Side-chain replacements in a nanobody directed at a DUF433 protein

The target was a bacterial DUF433 domain-containing protein, of which the sequence studied may represent one domain. Its site comprised helical surfaces with adjoining strands and loops, and mixed aromatic with charged side chains.

Target sequence: MTPIPVIHKQYVEWRKNGYWIKESRVSLDSVVYAFLNGTSPEAIVQSFPVLTLEQVYGAIAFYLANREAIDAYLREGEAEFEKLRQAARDRKN

Starting nanobody: QVQLVESGGGLVQAGGSLRLSCAASGFIYGHRYLAWYRQAPGKEREWVAAINIFTKKKKYADSVKGRFTISRDNAKNTVYLQMNSLKPEDTAVYYCYVGFFDEYWGQGTQVTVSA

Predicted starting complex, target first:
């Protein structure tokens, strides 16, 4: 008996020093923060109409499978915000 | 391809108010920070206010604390700067800034505060 072919996909990629939903301009950050704030995958799709429900669930599954690493990544983004003022002051001269 | 367009600048008397708007021409769902900067003639561009779009935390330069308020309308993809109790030293070109991996700057809007 030969198994029926199935699709195995990855939904999240690393680029431009961040995690992104593949083939989109939506960051993993956007989907994960909405999820942690209690927004359902269906409601997330309504907020990000360029994404499919499959992509949203794929992103959430990726987060849940990599919670420690992604939480650290998100904390680093928050730390960058806390330093934004200083970085902008030092850009020229 | 995102373009930022500021509006709401103008001439106002000291003590007056203005509200600046910054509209993005396309959607970016990945930017982390929205900010306002300003540049007076002959001076370096300086940071004014910022908002983290995920945590909603806001930060202000000491020179504008209590007078300026940054806010965002997610539905309109627009960020605002409410400027109250304006002083002549607030006179500058105000720039909208989107901070993520690529930086996006608006072309600026002139604010002039007369004594």
């Amino acid at each position: 008996m030969t198994p029926i072919p199935v699709i195995h996909k990855q939904y999240v990629e690393w680029r431009k020093n961040g995690y992104w939903i593949k083939e989109s301009r939506v960051s993993l950050d956007s989907v994960v923060y909405a999820f942690l704030n209690g927004t359902s995958p269906e409601a997330i799709v309504q907020s990000f109409p360029v994404l499919t429900l499959e992509q949203v669930y794929g992103a959430i599954a990726f987060y849940l499978a990599n919670r420690e690493a992604i939480d650290a990544y998100l904390r680093e983004g928050e730390a960058e915000f806390e330093k934004l003022r200083q970085a902008a002051r030092d850009r020229k001269n | 391809q995102v373009q930022l367009v500021e509006s709401g600048g103008g001439l106002v008397q000291a003590g007056g108010s203005l509200r600046l708007s910054c509209a993005a021409s396309g959607f970016i769902y990945g930017h982390r920070y929205l900010a306002w900067y300003r540049q007076a003639p002959g001076k370096e561009r300086e940071w004014v206010a910022a908002i983290n779009i995920f945590t909603k935390k806001k930060k202000y330069a000491d020179s504008v604390k209590g007078r300026f308020t940054i806010s965002r309308d997610n539905a309109k993809n627009t960020v605002y700067l409410q400027m109250n109790s304006l002083k002549p030293e607030d006179t500058a070109v105000y720039y909208c800034y989107v901070g993520f991996f690529d930086e996006y700057w608006g072309q600026g809007t002139q604010v002039t505060v007369s004594a």

All structures and outcomes were computed, and none was confirmed by experiment. Numbering ran sequentially along each chain, without an antibody scheme. Each variant was made from, and compared with, the best design so far, termed the incumbent. Residues belong to the binder unless assigned to the target.

(1) The replacement p.Thr55His altered a CDR2 threonine that lay against target Glu78. When assessed against the target, this variant was predicted to bind far less strongly than the incumbent, the starting design. No reliable pose emerged; the imidazole may have been too bulky for the position.

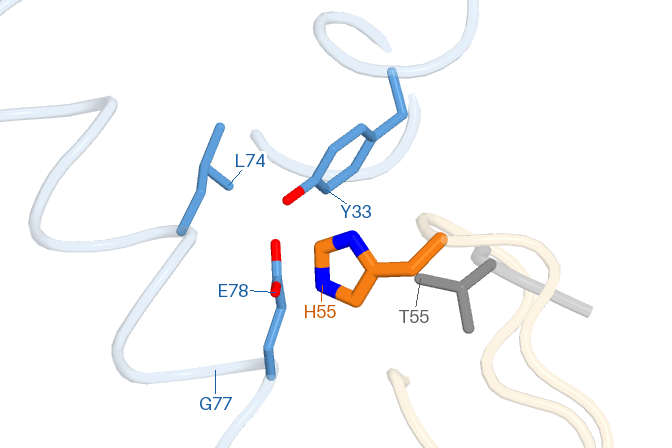
The p.Thr55His replacement near target Tyr33 and Glu78, with the old side chain gray, the new one orange and target residues blue. Only one of the repeated predictions is pictured each time, with dashes for its possible hydrogen bonds; the text follows the consensus of the predictions, so the two can differ.

(2) In CDR1, p.Arg32Ser removed a salt bridge to target Asp29, a hydrogen bond to target Tyr73 and packing on target Gly77. With it, predicted binding weakened. Ser32 held no stable contact, presumably lacking both reach and charge, and Asp102 lost its salt bridge to target Lys16.

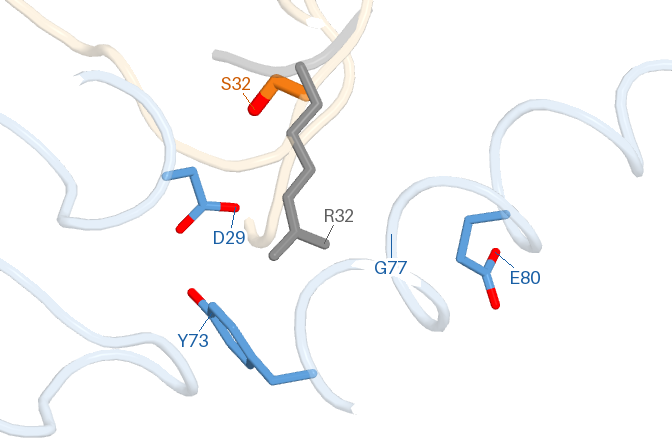
The p.Arg32Ser replacement near target Asp29 and Tyr73.

(3) In p.Gly30Asn/p.Lys59Met, the CDR1 glycine had only grazed the target, while the CDR2 lysine had packed on target Phe81 and formed a salt bridge and a hydrogen bond with target Glu82. The variant was expected to bind about on par with the incumbent, which was retained. Asn30 met target Trp20, Met59 lay along target Phe81, Glu82, Leu84 and Arg85, and framework Trp47 reached target Ala88. Broader packing may have offset the lost polar bonds.

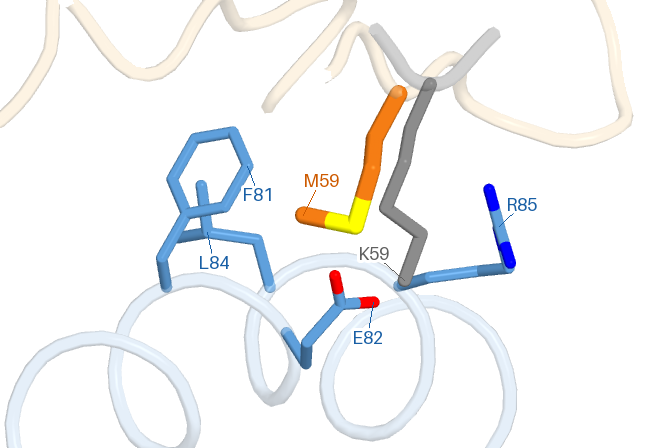
The p.Lys59Met replacement beside target Phe81, Glu82, Leu84 and Arg85.

(4) The variant p.Lys59Met/p.Asp102Glu paired the same methionine with a change to the CDR3 aspartate that bridged to target Lys16. It was predicted to bind more strongly and became the incumbent. Met59 packed as before, and Glu102 paired with target Arg25. The longer acid may have helped, although neither replacement was tested alone.

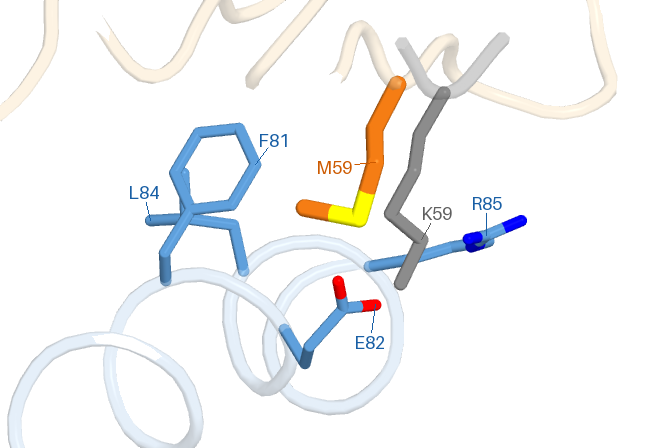
The p.Lys59Met replacement among target Phe81, Glu82, Leu84 and Arg85.

(5) In p.Ala50Gly/p.Phe100Leu/p.Tyr104Ala, the CDR2 alanine had touched target Phe81, while the CDR3 phenylalanine had packed on target Glu80 and the tyrosine had hydrogen-bonded to target Arg25. Computed binding weakened sharply. Leu100 kept its contact, but Gly50 scarcely reached its partner and Ala104 disengaged. Either truncation could have contributed.

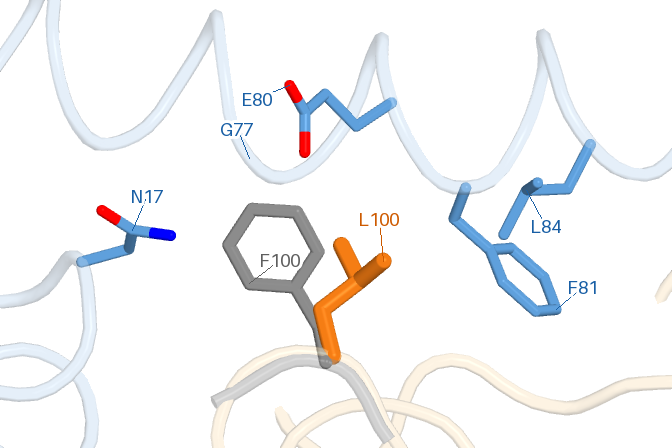
The p.Phe100Leu replacement near target Glu80 and Phe81.

(6) The pair p.Tyr33Trp/p.Met59Val changed a CDR1 tyrosine lying on target Phe81 and Leu84, and the methionine sharing that patch. Much weaker binding was expected of this variant. Trp33 added target Glu80, Val59 lost target Glu82 and Leu84, and Tyr29 lost its backbone hydrogen bond to target Ser30. An oversized ring or a short, branched valine may have spoiled the fit.

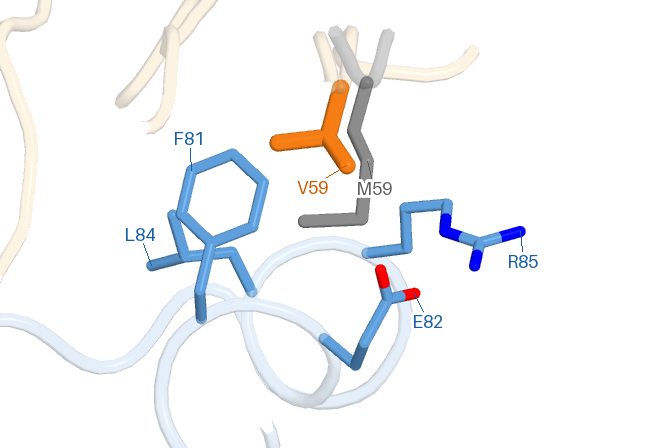
The p.Met59Val replacement beside target Phe81, Leu84 and Arg85.

(7) The replacement p.Phe101Arg exchanged a CDR3 ring that rested on target Asn17, Gly18, Trp20 and Asp29. The variant was predicted to bind far less strongly than the incumbent. Arg101 kept target Gly18 and made polar bonds to target Asp29 and Tyr73. These were already partners of Arg32, so the new bonds probably compensated poorly for the aromatic packing.

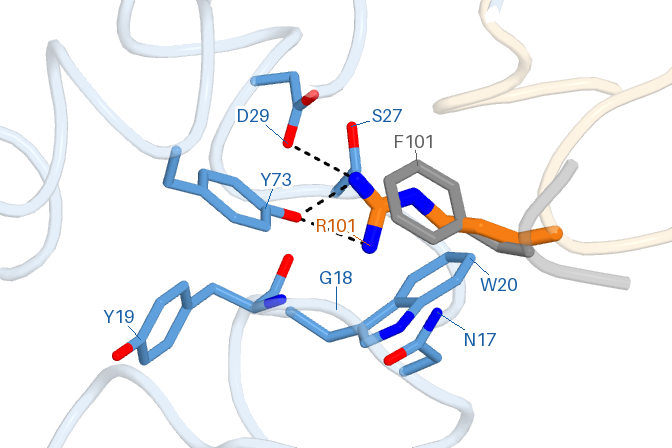
The p.Phe101Arg replacement near target Gly18, Trp20, Asp29 and Tyr73.

(8) In CDR2, p.Asn52His changed an asparagine that touched target Phe81. With it, predicted binding improved, and the variant became the incumbent. His52 contacted both target Tyr33 and Phe81, although Arg32 left target Gly77. A compact ring apparently suited this aromatic pair better than an amide.

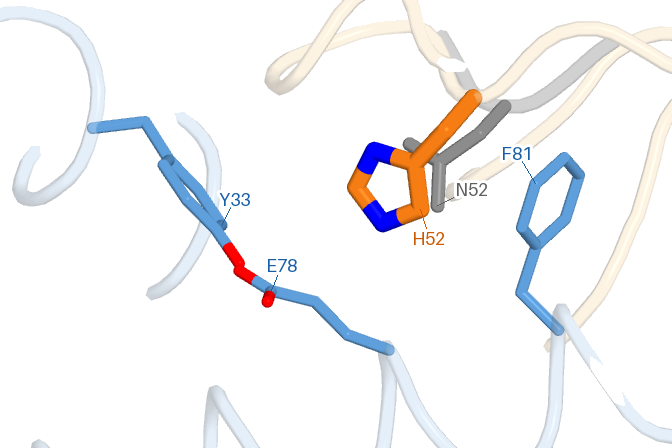
The p.Asn52His replacement near target Tyr33 and Phe81.

(9) The variant p.His52Phe/p.Phe101Arg/p.Tyr104Gln changed that histidine, the ring on target Trp20 and the hydrogen-bond partner of target Arg25. It was expected to show far weaker binding than the incumbent. Phe52 traded target Tyr33 for Gly77 and Glu78, Arg101 turned to target Asn17 and Glu76, and Gln104 made no lasting contact. Arg101, damaging alone, was a plausible cause.

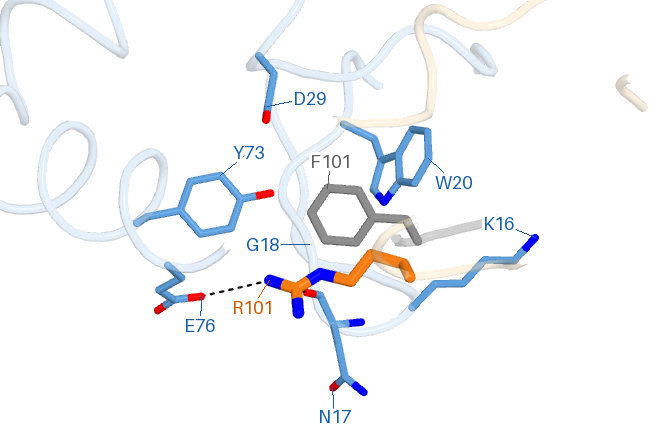
The p.Phe101Arg replacement near target Asn17, Trp20 and Glu76.

(10) In p.His31Gln/p.Tyr33Phe/p.Ile51Leu, the CDR1 histidine had lacked a stable partner, the tyrosine had covered target Phe81 and Leu84, and the CDR2 isoleucine had brushed target Phe81. The variant was predicted to bind more strongly, and all three replacements were carried forward. Phe33 lay on target Glu80 and Phe81, while Gln31 and Leu51 stayed marginal; Phe27 also gained target Val26. Losing the hydroxyl may have reseated the ring, but its contribution was not isolated.

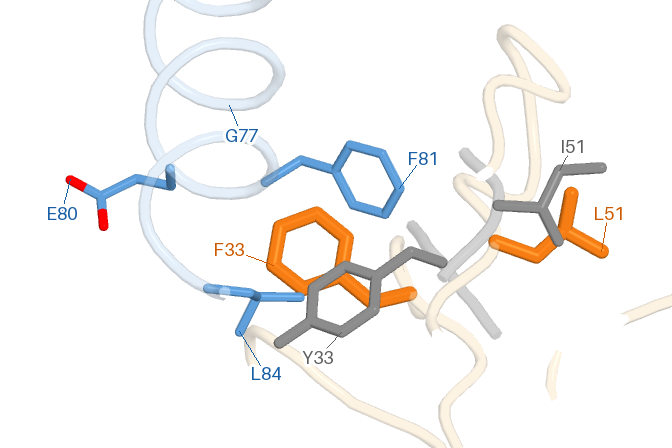
The p.Tyr33Phe/p.Ile51Leu replacements near target Glu80, Phe81 and Leu84.

(11) The pair p.Leu51Ile/p.Phe101Arg restored isoleucine at the edge of target Phe81 and again replaced the ring on target Asn17, Gly18 and Trp20. Modelled binding weakened greatly. Ile51 remained peripheral, while Arg101 touched target Trp20 and bonded to target Asp29 and Tyr73. Arginine thus seemed a poor substitute even when that tryptophan contact survived.

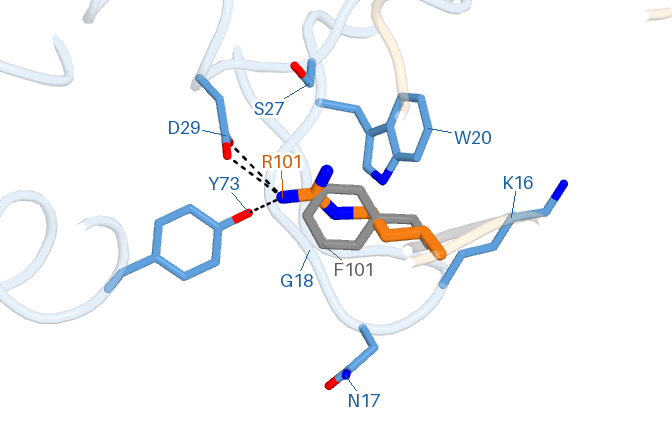
The p.Phe101Arg replacement near target Trp20, Asp29 and Tyr73.

(12) In p.Arg32Glu/p.Phe33Tyr/p.Glu102Tyr, the old residues had respectively paired with target Asp29, packed on target Glu80 and Phe81, and bridged to target Lys16 and Arg25. Far weaker binding was expected, and no dependable pose was obtained. Placing an acid opposite an aspartate while removing one from a basic patch probably destroyed the charge complementarity.

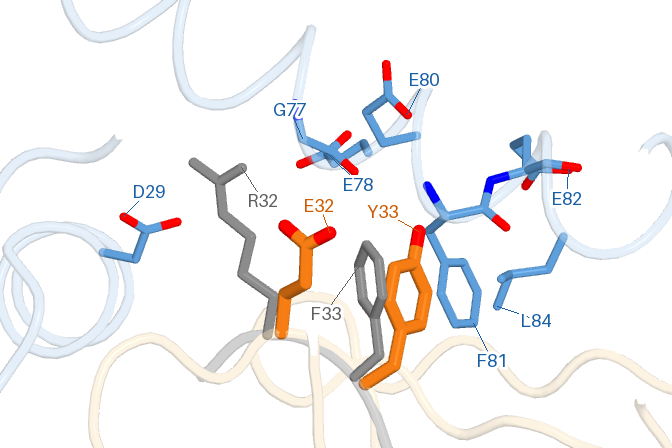
The p.Phe33Tyr/p.Arg32Glu replacements, overlaid on the earlier design's pose, near target Asp29, Glu80 and Phe81.

(13) The variant p.Arg32Asn/p.Phe33Tyr/p.His52Asn changed the same arginine and phenylalanine, with the histidine spanning target Tyr33 and Phe81. It was predicted to bind much less strongly than the incumbent. Asn32 found no steady partner, and the restored Tyr33 and Asn52 resumed their starting contacts. Losing the arginine and reversing Asn52 to histidine's earlier gain probably both contributed.

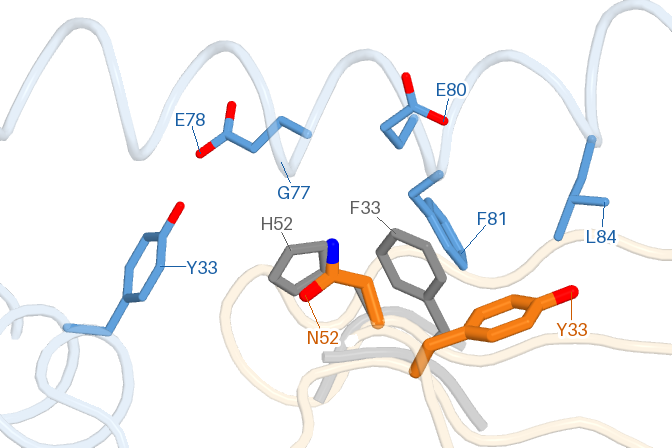
The p.Phe33Tyr/p.His52Asn replacements near target Tyr33, Phe81 and Leu84.

(14) In CDR1, p.Phe27Val shortened a side chain lying on target Val26, Phe48 and Val50. Predicted binding held roughly steady, and the incumbent stood. Val27 kept none of these contacts, suggesting that they contributed little.

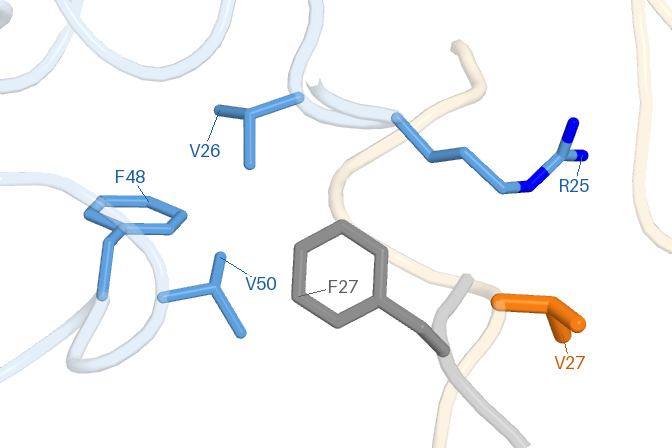
The p.Phe27Val replacement near target Val26, Phe48 and Val50.

(15) The replacement p.Tyr29His altered a CDR1 residue that packed on target Phe48 and hydrogen-bonded through its backbone to target Ser30. Binding was expected to be about on par with the incumbent, which was kept. His29 preserved both interactions and added a backbone bond to target Ser27, while Phe27 left target Val26. Either ring apparently sufficed.

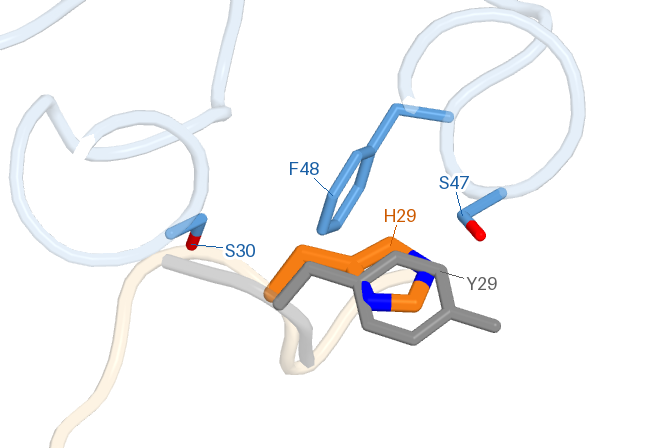
The p.Tyr29His replacement near target Ser30 and Phe48.

(16) The variant p.Tyr29Arg/p.Gly30Asn/p.Phe101Ile changed that tyrosine, the barely engaged glycine beside it and the ring on target Asn17, Gly18 and Trp20. It was predicted to bind far less strongly. Arg29 and Asn30 added hydrogen bonds to the backbone of target Ser47 and Arg25, respectively, but Ile101 retained only target Trp20. Loss of the flat ring may have outweighed the additions.

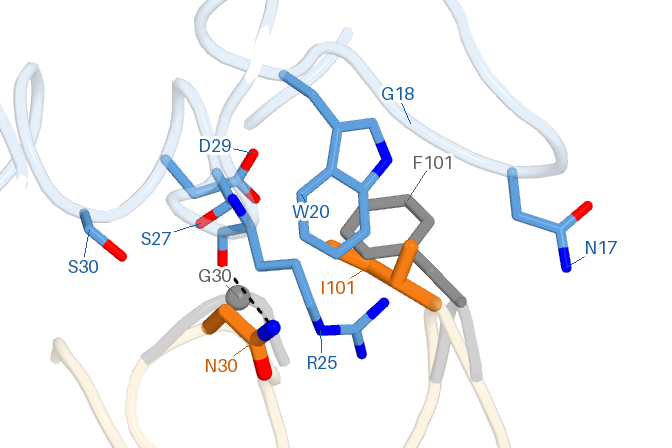
The p.Phe101Ile/p.Gly30Asn replacements near target Gly18, Trp20 and Arg25.

(17) In p.Tyr29His/p.Phe100Gly, the tyrosine had engaged target Ser30 and Phe48, and the CDR3 phenylalanine target Glu80. Computed binding improved, making this variant the incumbent. His29 behaved as before and Gly100 had no stable contact, but Phe33 gained target Leu84, which Met59 relinquished, and Phe101 gained target Tyr73. Since His29 alone had been neutral, the glycine probably helped, perhaps by letting neighbouring rings settle.

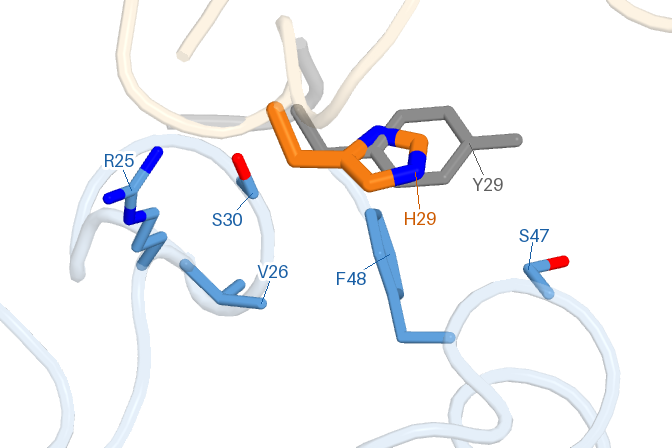
The p.Tyr29His replacement near target Arg25, Ser30 and Phe48.

(18) The pair p.Arg32Gln/p.Phe33His replaced the partner of target Asp29 and Tyr73 and a ring now covering target Gly77, Glu80, Phe81 and Leu84. The variant was expected to show weaker binding than the incumbent. Gln32 offered only a hydrogen bond to target Asp29, and His33 kept only target Phe81 and Leu84. Lost charge and reduced packing were both plausible causes.

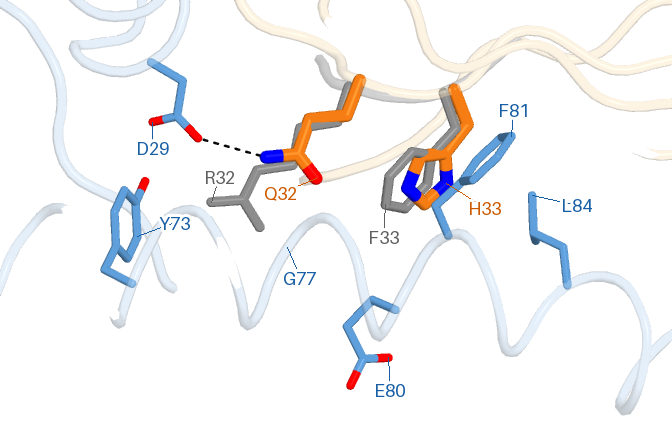
The p.Phe33His/p.Arg32Gln replacements near target Asp29, Tyr73 and Phe81.

(19) The variant p.Phe33Asn/p.His52Arg changed the same phenylalanine and the histidine on target Tyr33 and Phe81. It was predicted to bind less strongly than the incumbent. Asn33 retained only target Phe81 and Leu84, while Arg52 hydrogen-bonded to target Tyr33 and the backbone of target Leu74, and Thr55 lost target Glu78. The added polar bonds apparently did not make up for two rings.

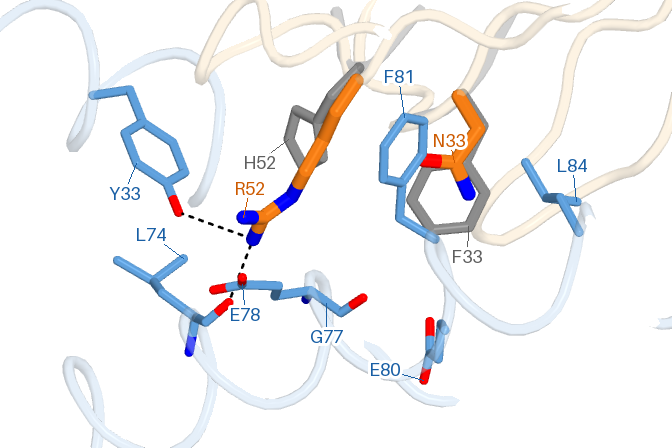
The p.His52Arg/p.Phe33Asn replacements near target Tyr33, Leu74 and Phe81.

The best design overall was variant 17, which had a confidently modelled interface and far stronger predicted binding than the start. It carried p.Tyr29His/p.His31Gln/p.Tyr33Phe/p.Ile51Leu/p.Asn52His/p.Lys59Met/p.Phe100Gly/p.Asp102Glu.

Final nanobody: QVQLVESGGGLVQAGGSLRLSCAASGFIHGQRFLAWYRQAPGKEREWVAALHIFTKKKMYADSVKGRFTISRDNAKNTVYLQMNSLKPEDTAVYYCYVGGFEEYWGQGTQVTVSA

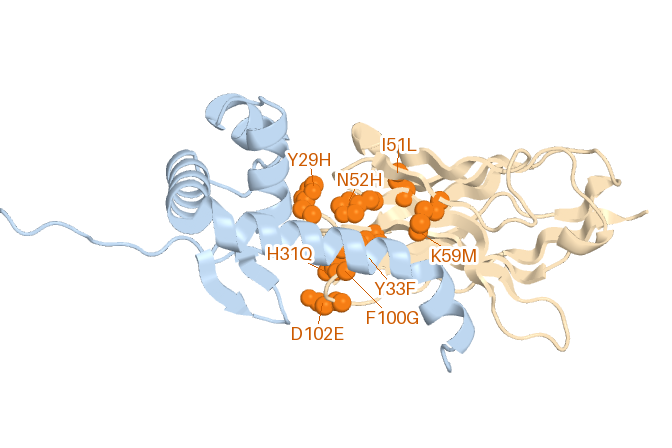
The whole final complex, with the target pale blue, the binder pale orange and side chains differing from the start as orange spheres.

Overall, the predictions favored enclosing target Phe81 with Phe33, Ala50, His52 and Met59, of which only the histidine's benefit was shown alone. They also favored an aromatic ring at binder position 101 against target Gly18 and Trp20, arginine at 32 for target Asp29 and Tyr73, and an acid at 102 facing target Lys16 and Arg25. The untested Phe54 covered target Asp29, Ser30 and Tyr33. Positions 27 and 29 tolerated change, and position 100 needed no side chain. The predictions argued against histidine at 55, arginine at 101, and shortening or reversing the charge of Arg32, and they gave no support to trading well-seated rings for extra polar bonds.